The target is Glycosyl transferase group 1 from Phocaeicola.

Target sequence: MQEKILIIAHLSFSGMGPYVSEIVNTLSPNDNINYFFFDMEDNFFEKNVKPELHSKSIFFKFHHGIISKADFLLGYYSAKYRRKLLSYCVKNEITIVHFINGCTDTKVLNKLHKKGIKTLVTVHDLHPHEQKKEFYKIWKYKVLAKQEMQNFKICPNLLTNSRLQYEELKRMFPEKNIFFHEFPSLVSSEIKNGNEIPPELRELQNKYILFFGRIEEYKGIGLLFDAFCQSSILNNKYTLVLAGKGKLPTKITDQTHNVILINRYIADKEIAYLYRNAAAVVYPYISATQSGVLSLACFFCTPMLVSDIPYFTSMVRQSKIAMTFKSGCIEDLTKQLKCLLNSDTLQMEKDQQVFYNKYYSNVSIRNSLLNIYLNLK

Starting minibinder sequence: MSKEDKELFERFLYLHAKLKKNPGDEKTNDQKVDVIIMLQGVVQDLVESGEFTPEDFEILKKMLDLLFP

Predicted structure:
Amino acid sequence: MQEKILIIAHLSFSGMGPYVSEIVNTLSPNDNINYFFFDMEDNFFEKNVKPELHSKSIFFKFHHGIISKADFLLGYYSAKYRRKLLSYCVKNEITIVHFINGCTDTKVLNKLHKKGIKTLVTVHDLHPHEQKKEFYKIWKYKVLAKQEMQNFKICPNLLTNSRLQYEELKRMFPEKNIFFHEFPSLVSSEIKNGNEIPPELRELQNKYILFFGRIEEYKGIGLLFDAFCQSSILNNKYTLVLAGKGKLPTKITDQTHNVILINRYIADKEIAYLYRNAAAVVYPYISATQSGVLSLACFFCTPMLVSDIPYFTSMVRQSKIAMTFKSGCIEDLTKQLKCLLNSDTLQMEKDQQVFYNKYYSNVSIRNSLLNIYLNLK
Amino acid sequence: MSKEDKELFERFLYLHAKLKKNPGDEKTNDQKVDVIIMLQGVVQDLVESGEFTPEDFEILKKMLDLLFP
């Protein structure tokens, strides 16, 4: 009997939307795969999943204004979702369900197993980042984390996109099937072909150092700002461009000499200009378990400096796609950044191109995922 | 709700009050989280069955008021 796969995606925010759409868009309408997308009011999945997959897709909509507090306890929304999902699986003779961006609903897993359906859960964060939380929300995050861990214990097949997490999951669950495929590229078609100049850069004459990405505390933007401002060589020769939506540290203002803040959502058509015209890109992350951020710099062959956190070193130790600096160390960041900016980066750029083609190709991701589906328990 | 479920609710009330007096008590917070997860299961089973007593409804209302003030 041929396996028939259902891919389920229930989150579209915090980077989960693009993560899902970039993986799914590697797949063919001729693959024996159907899709169940949990869309919000912005219809992210309907807009970003390629049209040729739509005839095999359900875009399950939930409406803003359902009692979300009560639903946390009552599970009204979850019960409605479970019924629709199970009915769909029976009607369409689904044999495998892949929860592509996690699963916190233990009842759905148990019901699928009771029907003899194989399940696969993708593990994004085995150890979620610590972030400042409002006091009254701390218990909610702990509840969700415990439920997700319980689901990892129940599901026979787990998948991750982090090599470090892959090894940890194998140690933690030696009896399970633990799978790996590369993190999807962030470089969409619109990014590849874009060349719109961000308005904030139209009159810029100086070479610039780039930070790009959603502003999160773990990304270390403040460390880069301090390193730039404390070096007269950097702040006199270069502009620092900080681009992305999010809450900036209070010390970072647009009044700082040679600093440009683009504190908004950056359109896909603007991203190519940002990377092609940067003298270097810096990812000063304090922590990360998985990220597609390396794909942007590698695609555009932008000289790259990353922190030595385990995730980045695991990606770059076998290829010279980036220079590294000691995480959290302003002095080493400044030293390595100056070194990078004064280096002939031609070999790094060649290595970046090879790395991109090897690890971020659509063919590689599709083939890995299809092979995983053939080997489920 | 069974007798055991109602005892679980009483334990939730106890842990909630204890944690309110000492918010930094991680052991009590972890115990409260475990109890919330168990009560979620109980409540969701009641929703799926559709069989609420008036007492069950009042318990649920009190839980919601305490969790989401």

All structures and binding outcomes here were predicted by computer rather than measured.

## Trial 1: Gly41

G41N was predicted to stabilize the complex and became the current lead. Like the glycine before it, this helix 2 asparagine only grazed target Lys107, although binder Gln40 gained packing against target Phe72. Replacing a flexible glycine may have steadied the helix.

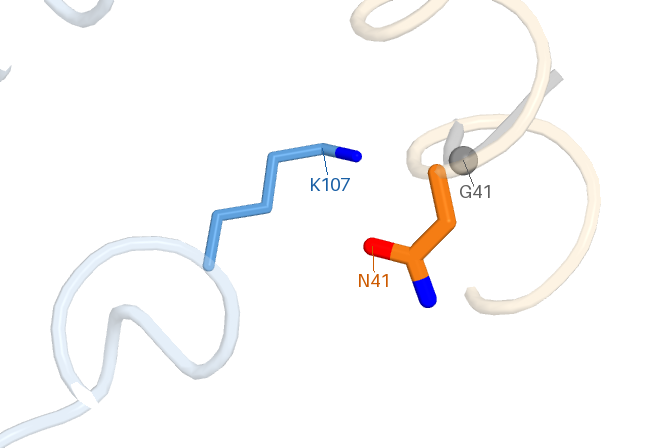
G41N near target Lys107, with the old side chain gray, the new one orange and the target blue. Only one of the repeated predictions is pictured each time, with dashes for its possible hydrogen bonds; the discussion ignores those that don't recur across predictions.

## Trial 2: Ile36, Leu64, Leu67 and Phe68

With I36L+L64F+L67F+F68M, predicted binding was far weaker, and the current lead was kept. The original residues covered a largely hydrophobic target patch of Lys69, Ala70, Phe72, Leu73 and Trp139. The variant could not be placed reliably, suggesting that hydrophobicity alone was insufficient, though no single replacement could be blamed.

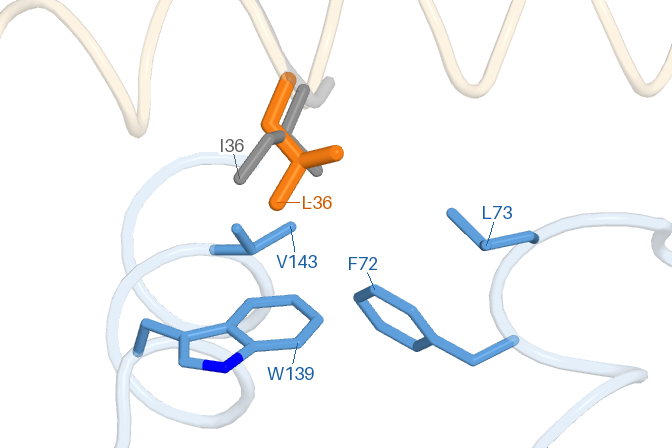
I36L with target Phe72, Leu73, Trp139 and Val143.

## Trial 3: Asn29, Gln40, Leu67 and Phe68

N29Q+Q40R+L67P+F68Y was expected to reduce affinity sharply and was dropped. Binder Gln40 had hydrogen-bonded to the target's Phe72 backbone and Gln147, while binder Leu67 and Phe68 lay against target Trp139. The variant had no dependable binding geometry. Proline may have disrupted helix 3, but its effect was not isolated.

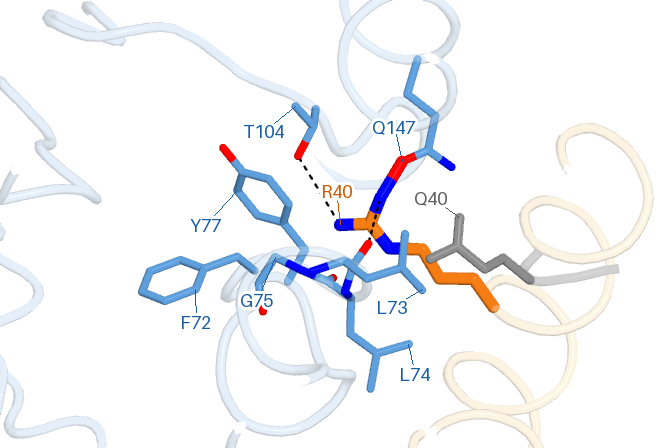
Q40R among target residues including Phe72, Leu73 and Gln147.

## Trial 4: Leu64

L64F alone left predicted binding about the same and was not adopted. On helix 3, the larger ring kept leucine's contacts with target Ala70 and Leu73 and also reached Ile66 and Lys69, without evident benefit. This replacement was therefore unlikely to explain trial 2 by itself.

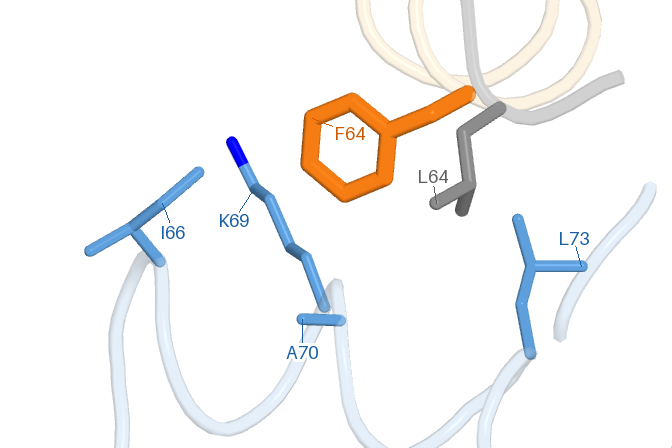
L64F with target Ile66, Lys69, Ala70 and Leu73.

## Trial 5: Gln44

The modelled interaction got weaker with Q44R, so glutamine stayed. This helix 2 residue had touched target Gly75 and Lys107. Arginine kept the Gly75 contact and hydrogen-bonded to the target's Phe72 backbone, but lost Lys107. Its positive charge may have been unfavorable near target Lys107 and Arg82.

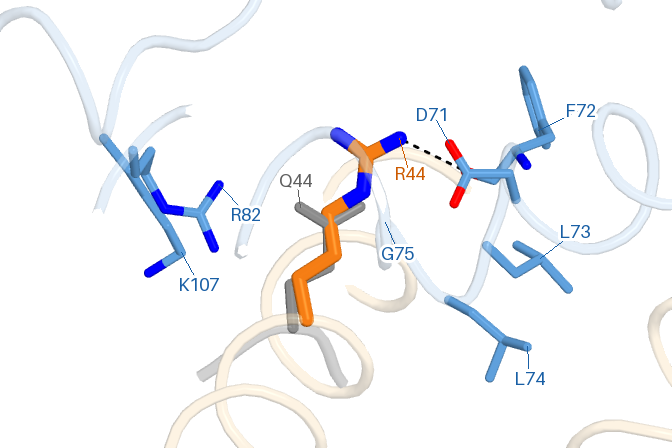
Q44R among target residues including Phe72, Gly75, Arg82 and Lys107.

## Trial 6: Asn29

N29M was expected to enhance affinity and joined G41N in the current lead. On helix 2, asparagine had only skimmed target Lys137, Trp139 and Lys142, whereas methionine settled against Ile138, Trp139 and Lys142. Its flexible, nonpolar side chain probably suited the tryptophan ring and the hydrocarbon stem of the lysine. Binder Val43 also gained contact with target Leu73.

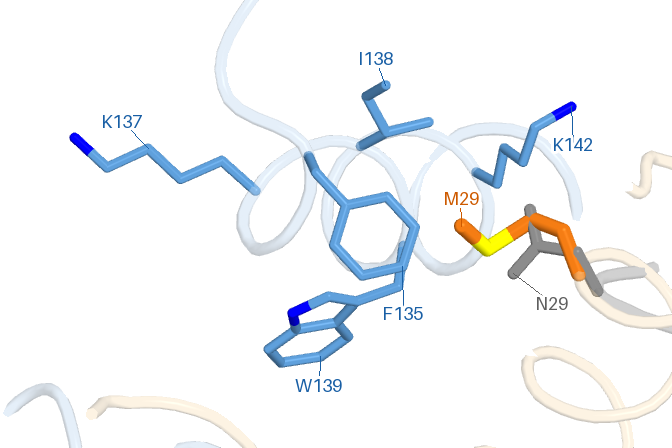
N29M with target Phe135, Lys137, Ile138, Trp139 and Lys142.

## Trial 7: Pro23

P23F was predicted to destabilize the complex greatly and was set aside. The proline, in a binder loop, had rested against target Phe135, and without it the binder's placement became uncertain. Proline restricts the backbone in a way phenylalanine cannot, so the loop's shape may have mattered.

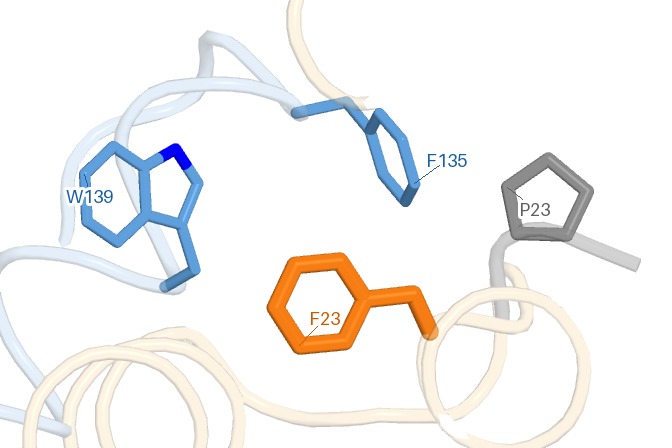
P23F laid onto the earlier design's pose, with target Phe135 and Trp139.

## Trial 8: Gln44

Predicted binding was weaker with Q44L, and the current lead stood. Glutamine had contacted target Leu74 and Gly75, while leucine met Gly75 and Lys107. Elsewhere, binder Asp30 gained a backbone hydrogen bond with target Lys146, but binder Ile36 and Leu60 lost target Phe72 and Leu73, respectively. A wholly nonpolar side chain may have fitted poorly beside the target's charged residues.

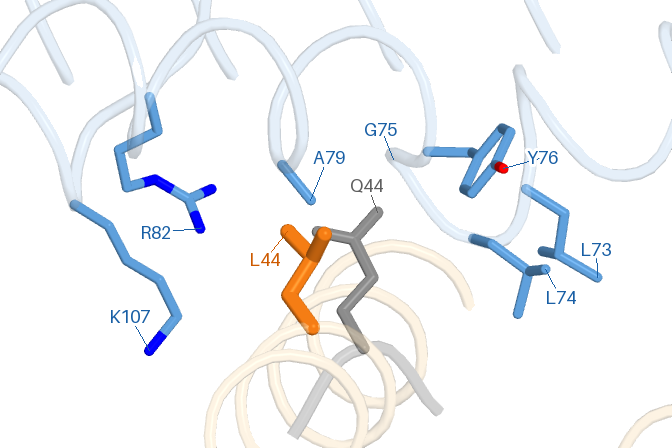
Q44L among target residues including Leu74, Gly75, Arg82 and Lys107.

## Trial 9: Val47

V47L made little difference to the modelled interaction and was not carried forward. Either side chain reached target Leu74 from helix 2. Binder Gln44 gained contact with target Lys107, while binder Ile36 and Val43 lost target Phe72 and Leu73, respectively. The extra carbon apparently offered no net advantage.

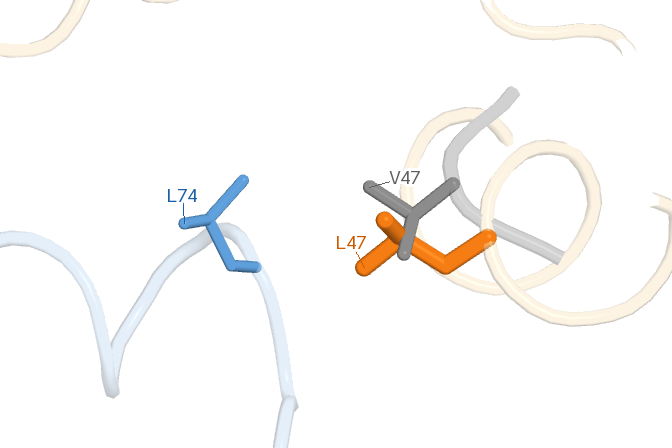
V47L beside target Leu74.

## Trial 10: Pro23

With P23V, the modelled interaction got much weaker, so proline was retained. Valine lost the contact with target Phe135 and found no lasting partner. Farther away, binder Ile36 and Phe68 lost target Phe72, and binder Leu60 lost target Leu73. Both a large and a small hydrophobic replacement had now fared badly, suggesting that proline's backbone geometry helped position the binder.

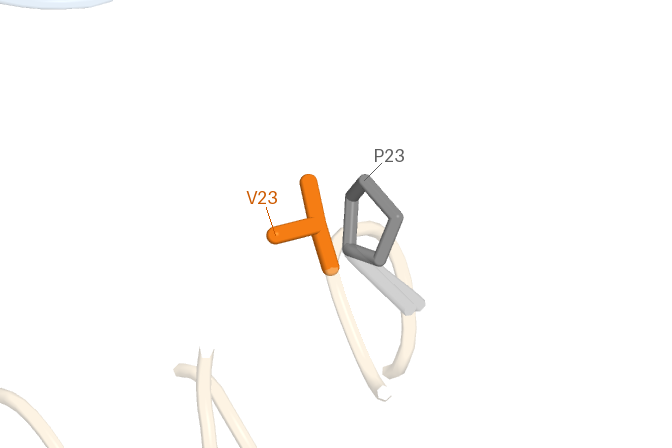
P23V, with the old binder laid onto the new pose and no target residue close enough to draw.

## Trial 11: Gln44

Q44S left expected affinity essentially unchanged, and the current lead remained. Serine exchanged glutamine's contacts with target Leu74 and Gly75 for a hydrogen bond to Arg82 and contact with Lys107. Binder Ile36 and Phe68 lost target Phe72, and binder Val47 lost target Leu74, perhaps offsetting the new bond. Taken with Q44R and Q44L, this suggested a preference for an uncharged polar residue.

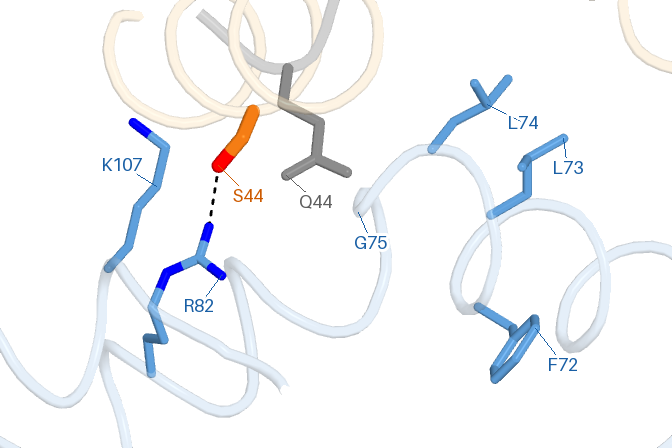
Q44S among target residues including Leu74, Gly75, Arg82 and Lys107.

## Trial 12: Gln40, Val43, Leu60 and Leu64

Predicted binding was stronger with Q40K+V43W+L60A+L64I, and all four replacements entered the current lead. On helix 2, Lys40 kept the hydrogen bond to the target's Phe72 backbone, gave up the one to Gln147, and lay along target Leu73 and Val143. Binder Trp43 covered target Leu73 and Leu74, as valine had.

On helix 3, Ala60 only brushed target Leu74, where leucine had engaged both Leu73 and Leu74. Binder Ile64 kept target Ala70 but lost Leu73. Binder Phe57 gained target Leu74, and binder Gln44 hydrogen-bonded to the target's Leu73 backbone, while binder Ile36 and Val47 lost target Phe72 and Leu74, respectively. The small alanine may have made room for the bulky tryptophan, but the gain could be credited only to the whole set.

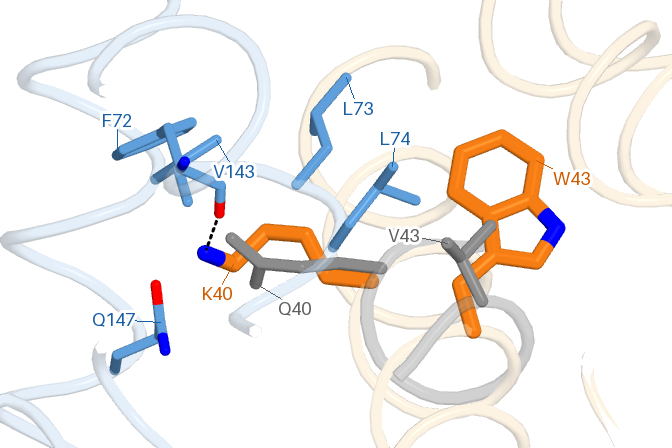
Q40K+V43W with target Phe72, Leu73, Leu74, Val143 and Gln147.

## Trial 13: Phe52

F52Y was predicted to leave the complex about as stable and was not kept. The loop phenylalanine had touched target Leu74, whereas the more polar tyrosine made no persistent contact. Binder Gln44 and Phe57 also lost Leu74, and Gln44 lost its bond to the target's Leu73 backbone. Binder Val47 regained Leu74, but the contacts did not fully explain why these losses cost so little.

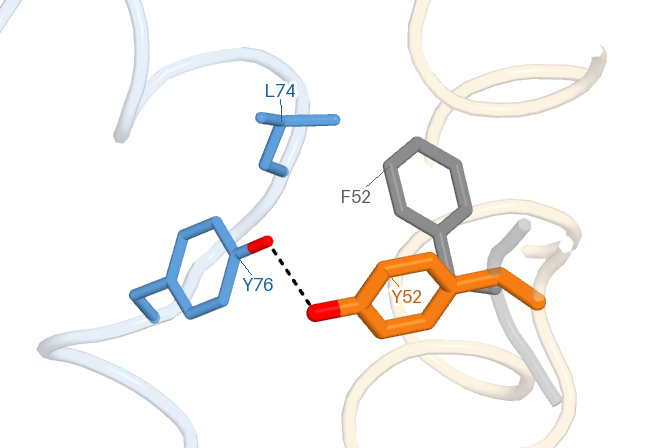
F52Y with target Leu74 and Tyr76.

## Trial 14: Phe68

Expected affinity hardly moved with F68W, leaving the current lead in place. In the binder's terminal loop, tryptophan preserved phenylalanine's contacts with target Lys69 and Trp139 and added Phe72 and Leu73. As with L64F, touching more of the target did not make a better design.

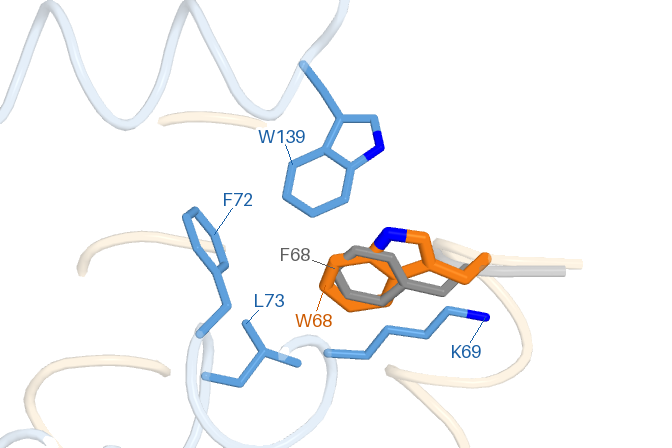
F68W with target Lys69, Phe72, Leu73 and Trp139.

## Trial 15: Ile36, Phe52, Leu67 and Phe68

I36M+F52V+L67K+F68R was expected to reduce affinity severely and was discarded. The original side chains had together contacted target Lys69, Leu74, Trp139 and Val143, and the variant yielded no trustworthy arrangement. Positive charges beside target Trp139 and Lys69 were a plausible cause, although none of these replacements was tested alone.

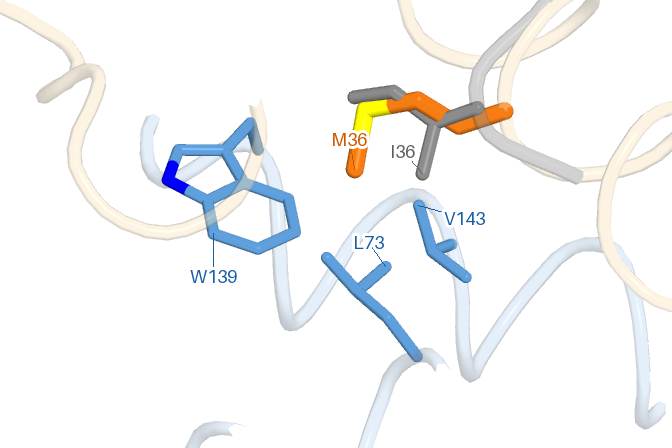
I36M laid onto the earlier design's pose, with target Leu73, Trp139 and Val143.

## What the predictions favored

The best design came from trial 12 and carried N29M+Q40K+G41N+V43W+L60A+L64I. Its interface was modelled with confidence, and its predicted binding was far stronger than that of the start.

Final sequence: MSKEDKELFERFLYLHAKLKKNPGDEKTMDQKVDVIIMLKNVWQDLVESGEFTPEDFEIAKKMIDLLFP

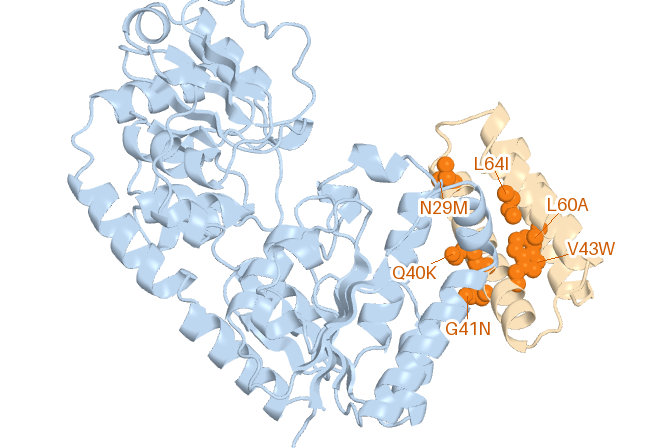
The final complex, with the target pale blue, the binder pale orange and side chains that differ from the start as orange spheres.

The predictions favored a hydrophobic binder face bordered by acidic residues. Binder Met29, Val33, Ile36 and Ile37 covered the target helix bearing Trp139 and Val143, with binder Leu67 and Phe68 also meeting Trp139. The binder's aromatic Trp43, Phe52 and Phe57, along with Met63 and Ile64, covered the target patch of Ala70, Leu73 and Leu74. At the edges, binder Asp30, Asp34 and Asp45 formed salt bridges with target Lys142, Lys146 and Lys107, respectively, and binder Glu48 paired with target Arg82 and Lys111.

Within the binder, the preferred choices were methionine at 29, asparagine over glycine at 41, and an uncharged polar residue at 44. Lysine at 40, a long hydrogen-bond donor reaching the target backbone, was favored in combination with Trp43, Ala60 and Ile64. Extra bulk at 47, 64 or 68 brought no clear benefit. The predictions argued against replacing Pro23, putting arginine or leucine at 44, and making combined replacements that included both Leu67 and Phe68.